# A nanobody against a bacterial inorganic diphosphatase

The target was a bacterial inorganic diphosphatase, an enzyme that hydrolyzes pyrophosphate to phosphate. Its site combined strands and loops bearing aromatic, aliphatic and charged side chains.

Target sequence: MVSMFTKAIDFLGKTVSVHIDRPLHTKHPKHGWVYELNYGFVPHTKSPDREELDVYVIGVNKPVEKFAGVCVTIIHRTNDDDNKLIVVSEDQKEYY

Starting nanobody, 120 residues: QVQLVETGGGLVQAGGSLRLSCAASGNIFSENDMGWFRQAPGKQRELVAAILQIDTANYADSVKGRFTISRDNTKGSVYLQMNSLKPEDTAVYYCAAGRITRLKYIFDYWGRGTQVTVSS

The two are predicted to dock like this:
């Protein structure tokens, strides 16, 4: 292993456990932004920005605090290494 | 250098409509969350609407139901449809590109702004 940082691509197609710290419909306490999806991270990961690897959970129409699903794609920024996983439930993976 | 260019501002009567457009160059459009901010004289700049890379839209409470953000991936453009305009919507409107994270939002790219004036 030549890198100390988590690589988002290593999760593609795999089941991922996600901690949701911005549940659907909650408001950010400082900025007032309302999260219109369940937004979380993969515990015990480390991105180059020193934060955990971010995850959007799609297709879950209620707020949740933990989720396990399949990573179906990765949102990439070329110059930032601030990738995000898109995670869906196992029975919805064929839609993505 | 990457640029965001706003068009569509102007003077409009209260109750009227305007459509703002923002053209983004390079990879900015495809790699970022996009947003519209506004700043009225003497006030702090505020986020009006944002659209994530995954096309999920969000709005400030003051504009919900009146404004709609959208993007056209073919043209590399972001739009703000503003209906039922009120004098308090008068501001300079800025297009911005960046990211909205779990912890904060960071907008790295900004347009020069377009003036919207709503008369009573």
């Amino acid at each position: 292993m030549v890198s100390m940082f988590t690589k988002a691509i290593d999760f593609l197609g795999k089941t991922v456990s996600v901690h949701i710290d911005r549940p659907l419909h909650t408001k950010h306490p400082k900025h007032g932004w309302v999260y219109e999806l369940n937004y979380g991270f993969v515990p015990h990961t480390k991105s180059p920005d020193r934060e955990e690897l971010d995850v959007y959970v799609i297709g879950v129409n209620k707020p949740v605090e933990k989720f396990a699903g399949v990573c179906v794609t990765i949102i990439h920024r070329t110059n930032d290494d601030d990738n995000k996983l898109i995670v869906v439930s196992e029975d919805q993976k064929e839609y993505y | 250098q990457v640029q965001l260019v706003e068009t569509g501002g102007g003077l409009v009567q209260a109750g009227g409509s305007l459509r703002l457009s923002c053209a983004a160059s390079g990879n900015i459009f495809s790699e970022n969350d996009m947003g519209w901010f506004r700043q009225a004289p003497g006030k702090q700049r505020e986020l009006v609407a944002a659209i994530l890379q995954i096309d999920t839209a969000n709005y400030a409470d003051s504009v919900k139901g009146r404004f709609t953000i959208s993007r056209d991936n073919t043209k590399g453009s972001v739009y703000l449809q503003m209906n039922s305009l009120k004098p308090e919507d008068t501001a300079v409107y800025y297009c911005a590109a960046g990211r909205i994270t779990r912890l904060k939002y960071i907008f790295d790219y900004w347009g020069r702004g377009t003036q919207v004036t709503v008369s009573s």

Both chains are numbered sequentially, without an antibody numbering scheme. All structures were predicted, and every binding outcome was inferred from them without measurement. Each design was made from the best so far, the incumbent, and compared with it.

## CDR3 and the edge of CDR2

The first replacement was D108I, in CDR3, where the aspartate formed a salt bridge with target R77. Predicted binding came out weaker than for the starting nanobody. The complex could not be modelled reliably, plausibly because isoleucine left R77 without that charge partner.

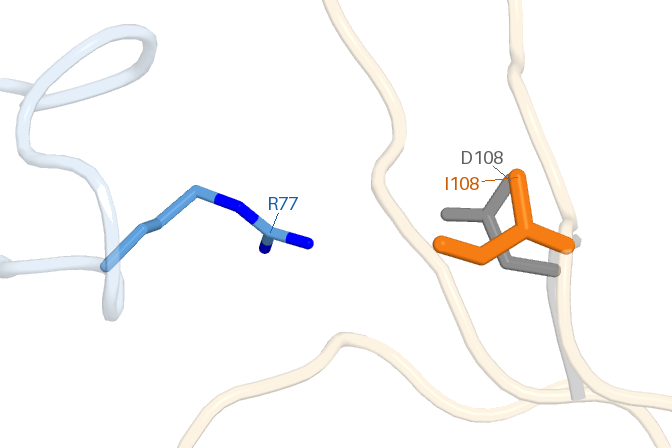
D108I beside target R77, with the old side chain gray, the new one orange and target residues blue. Throughout, dashed lines are the polar contacts of just the one model drawn; the description keeps to bonds found in a majority of the models.

N58S changed a CDR2 asparagine that lay against target W33 and E36 and hydrogen-bonded to the V34 backbone. My read of the prediction was a probable gain in affinity, and this design became the incumbent. Serine kept the W33 and V34 contacts but left E36; a smaller polar group may have fitted more easily.

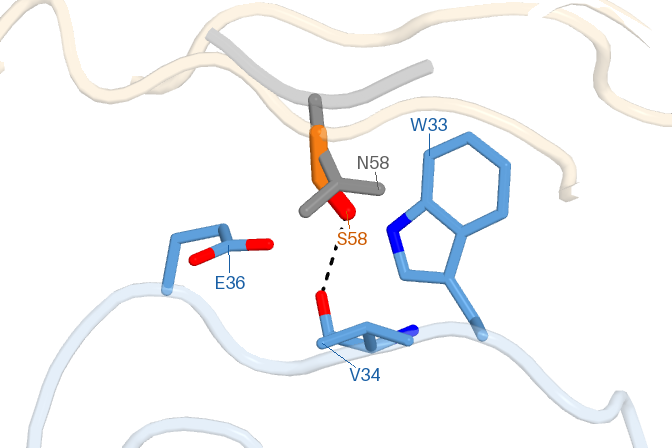
N58S with target W33, V34 and E36.

I100E altered a CDR3 residue whose backbone hydrogen-bonded to target Y39. The computed outcome was strongly negative for binding. No dependable arrangement emerged, and burying a charge among aromatic residues may have been costly in this background.

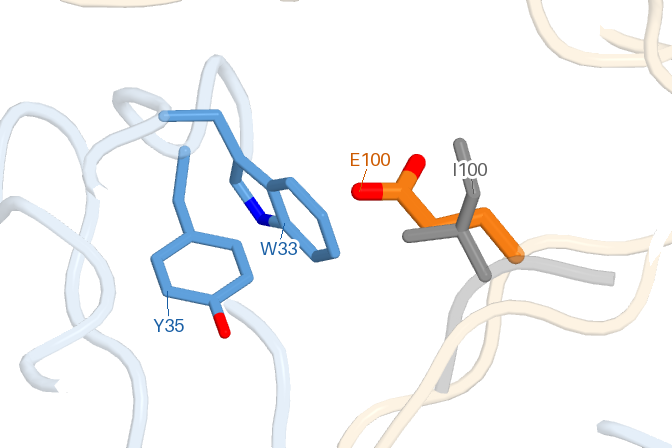
I100E with target W33 and Y35.

## CDR2 and the surface around target L37

T56H replaced a threonine resting on target E36 and L37. It yielded a binder predicted to grip less firmly than the incumbent. Histidine retained only L37, suggesting that its ring fitted less well than a branched side chain.

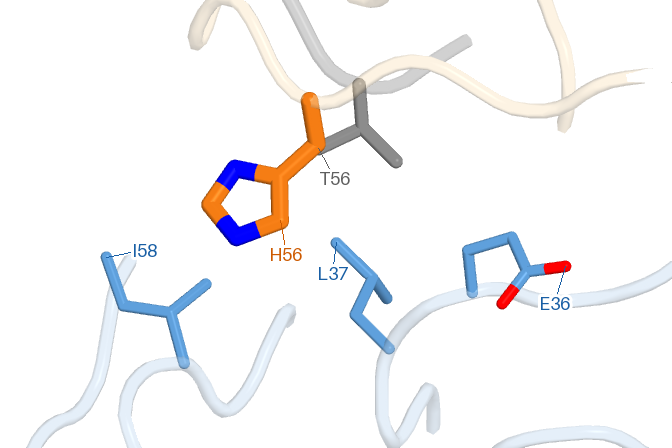
T56H with target E36, L37 and I58.

I54H and R99Y came together. Binder I54 sat against target L37, Y56 and I75, while R99, in CDR3, formed salt bridges with target D49 and D82 and leaned on R77. Modelled binding got worse. H54 traded I75 for I86, and Y99 kept only R77. The lost salt bridges or a polar ring on a hydrophobic patch could each have been responsible.

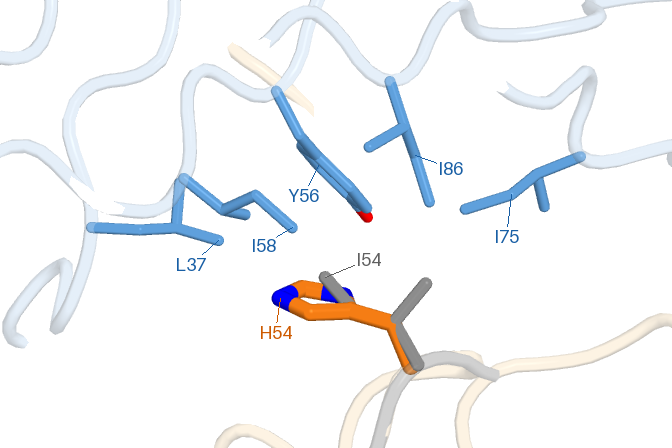
I54H with target L37, Y56, I58, I75 and I86.

## The middle and base of CDR3, with CDR1

R102K changed an arginine that lay against target R22, Y39, G40 and F41, formed salt bridges with D21 and D54, and hydrogen-bonded to the G40 backbone. Per the model, binding moved sharply downward, and the nanobody's placement became uncertain. Lysine preserved the charge, so the pocket probably also needed arginine's reach and flat, hydrogen-bonding guanidinium group.

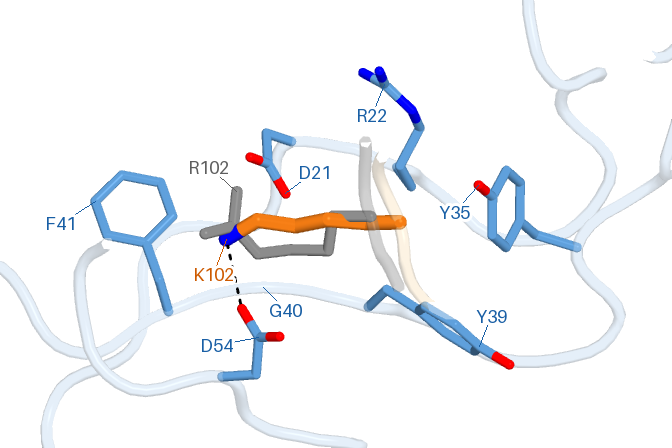
R102K with target D21, R22, Y39, G40, F41 and D54.

Y109R replaced a CDR3 tyrosine that only grazed target N79. Predicted binding came out about equal, so the incumbent stayed. Arginine found no lasting partner. Elsewhere, binder K104 gained contact with target H31, while R99 lost its packing with target R77 and L103 with E51, to no evident net effect.

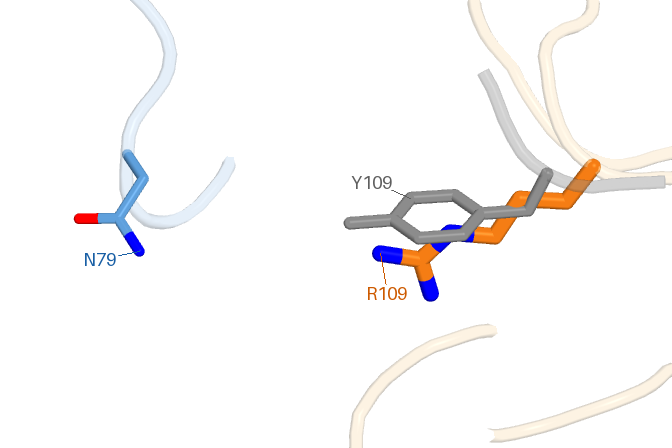
Y109R beside target N79.

D33W enlarged a CDR1 aspartate that just brushed target Y56. I read the prediction as a probable large loss in affinity. No credible complex formed; the indole may have lacked room, or the aspartate may have supported the nanobody's own loops.

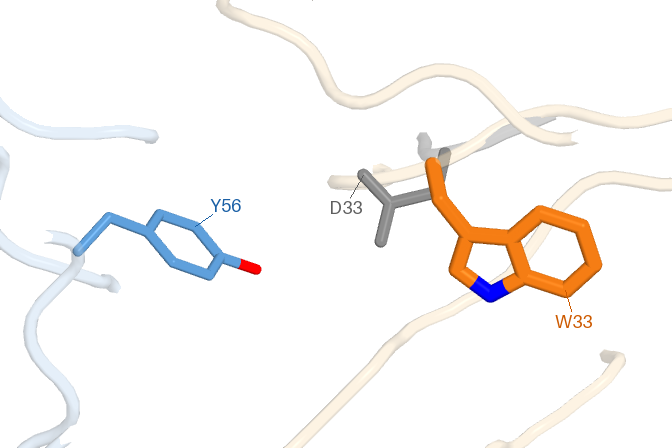
D33W beside target Y56.

D33Y was next paired with K104T, at a CDR3 lysine in marginal contact with target H28. The computed result was heavily negative for binding, with no settled orientation. Another aromatic at position 33 was the natural suspect, though K104T could not be cleared.

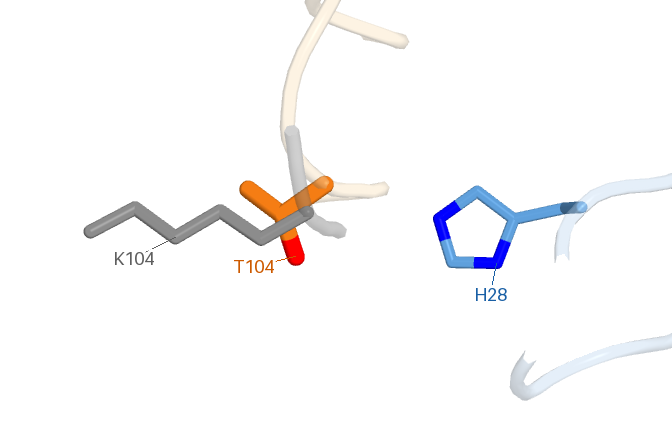
K104T beside target H28.

Y109V returned to the tyrosine skimming target N79. This binder was expected to grip about as firmly as the incumbent, which was retained. Valine made no persistent contact, again suggesting that the position contributed little.

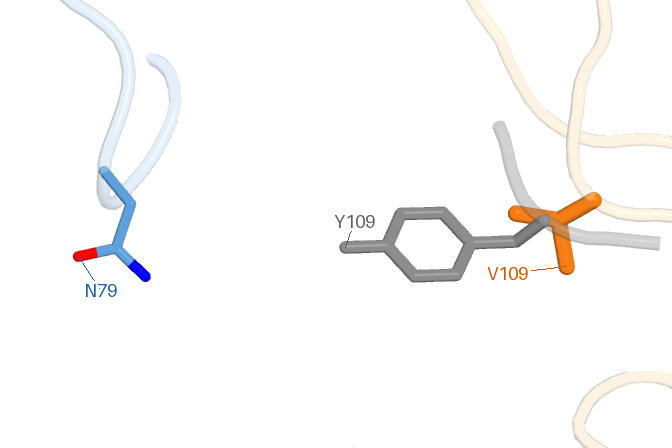
Y109V beside target N79.

R102E reversed the charge of the arginine paired with target D21 and D54. Modelled binding got much worse. The complex was left undefined, as one would expect from pushing a carboxylate toward aspartates.

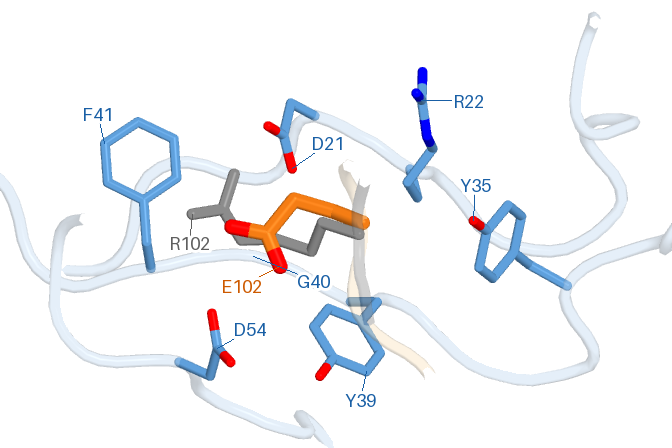
R102E with target D21, R22, Y39, G40, F41 and D54.

## Around target W33 and I75

L52Y and Y105W enlarged a CDR2 leucine touching target Y56 and a CDR3 tyrosine touching target H31 and W33. In the model, binding moved downward, and no trustworthy docking remained. Crowding was plausible at either position, but their effects could not be separated.

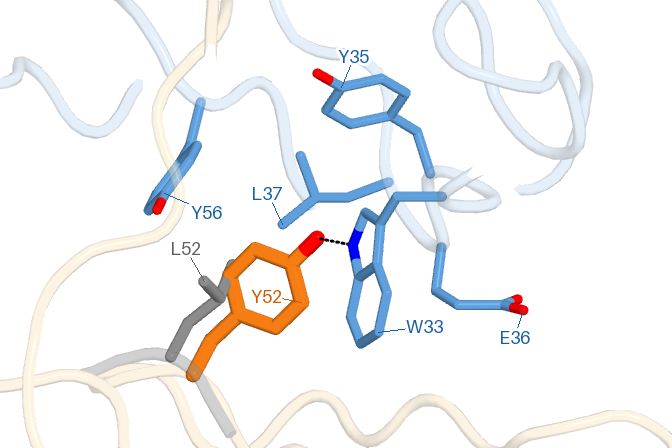
L52Y with target W33, Y35, E36, L37 and Y56.

S58D altered the serine that met target W33 and the V34 backbone. Predicted binding came out far weaker, without a reliable structure. Unlike serine or asparagine, aspartate has no side-chain hydrogen-bond donor, and it may also have been repelled by nearby target E36.

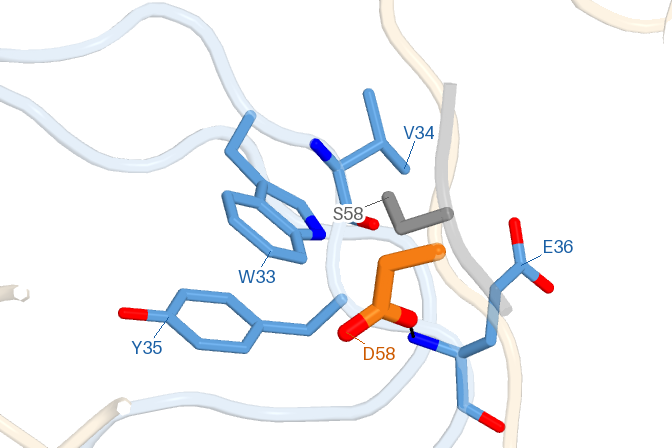
S58D with target W33, V34, Y35 and E36.

Q53R replaced a CDR2 glutamine lying against target I75. The prediction read as a probable gain in affinity, making this the incumbent. Arginine kept I75 and added a hydrogen bond to the target H76 backbone, which may have outweighed the loss of the backbone bond between binder I100 and target Y39.

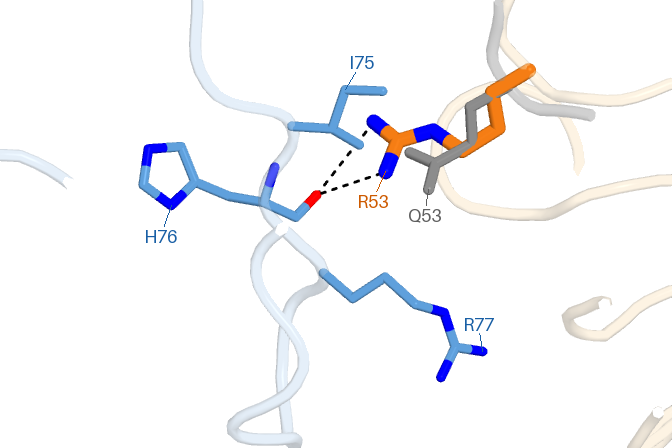
Q53R with target I75, H76 and R77.

## The CDR3 tip and CDR2

I100E was then combined with K104E. By now binder I100 only skimmed target Y35, Y39 and Y56, and K104 only skimmed H28 and H31. The computed outcome was positive for binding, and both replacements were carried forward.

E100 lay against target Y39, hydrogen-bonded to Y56 and made backbone hydrogen bonds with Y39 and K84. E104 formed a salt bridge with target K30 and a backbone bond to H28. Binder I54 and T56 gained hydrophobic contacts, while E31, S58 and D61 lost polar ones. Since I100E had been unfavorable earlier, its effect apparently depended on K104E, Q53R or both, and neither glutamate could take sole credit.

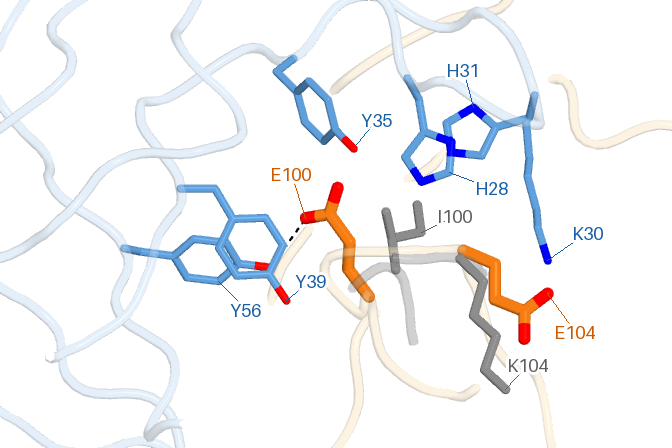
I100E and K104E with target H28, K30, H31, Y35, Y39 and Y56.

R102M and E104N changed the arginine now bridging target D21, E51 and D54 and the glutamate paired with target K30. They yielded a binder predicted to grip far less firmly, with no convincing placement. Earlier results pointed toward the missing arginine, although E104N may have contributed.

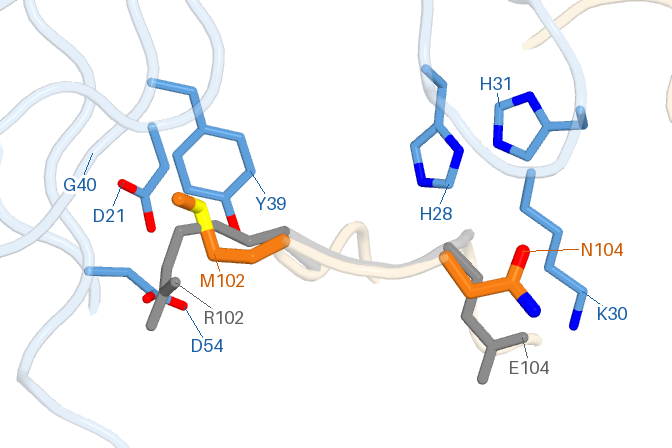
R102M and E104N with target D21, H28, K30, H31, Y39, G40 and D54.

T56I revisited the CDR2 threonine on target E36 and L37. Modelled binding got better, and this became the incumbent. Isoleucine kept both contacts, probably offering more nonpolar surface while preserving the branching that histidine lacked. Binder E100 gained contact with target Y35, whereas I54 left target L37 and L103 lost its backbone bond to H28.

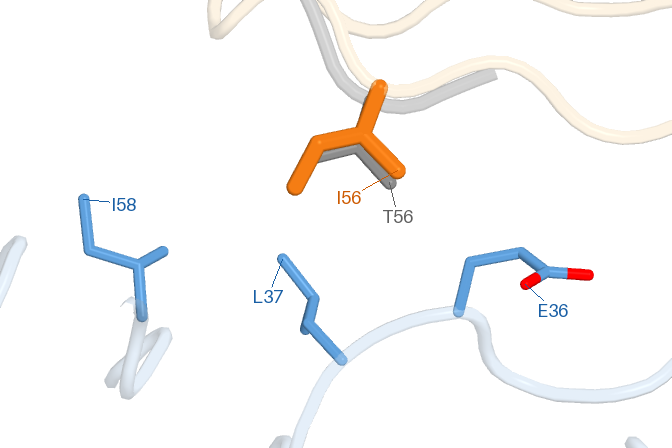
T56I with target E36, L37 and I58.

## What the target wants

The best design carried Q53R, T56I, N58S, I100E and K104E. It was predicted to bind far better than the start, with a confidently modelled interface.

Final sequence: QVQLVETGGGLVQAGGSLRLSCAASGNIFSENDMGWFRQAPGKQRELVAAILRIDIASYADSVKGRFTISRDNTKGSVYLQMNSLKPEDTAVYYCAAGRETRLEYIFDYWGRGTQVTVSS

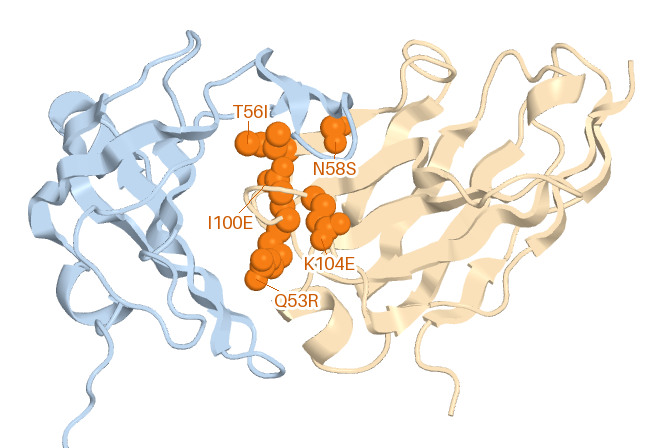
The final complex, with the target pale blue, the binder pale orange and side chains differing from the start as orange spheres.

Above all, the predictions favored arginine at binder position 102, among target D21, E51 and D54; even lysine was a poor substitute. They also favored aspartate at 108, opposite target R77. In CDR2 they preferred arginine at 53 against target I75, isoleucine at 56 against L37, and a small, neutral serine at 58 against W33. Glutamates at 100 and 104, facing target Y56 and K30, were favored as a pair in the presence of binder R53.

Binder L52, I54, R99 and Y105 seemed worth keeping, although they were changed only in pairs. Position 109 tolerated quite different side chains. The predictions argued against large aromatics at binder 33, histidine at 56, aspartate at 58 and glutamate at 100 without its accompanying replacements.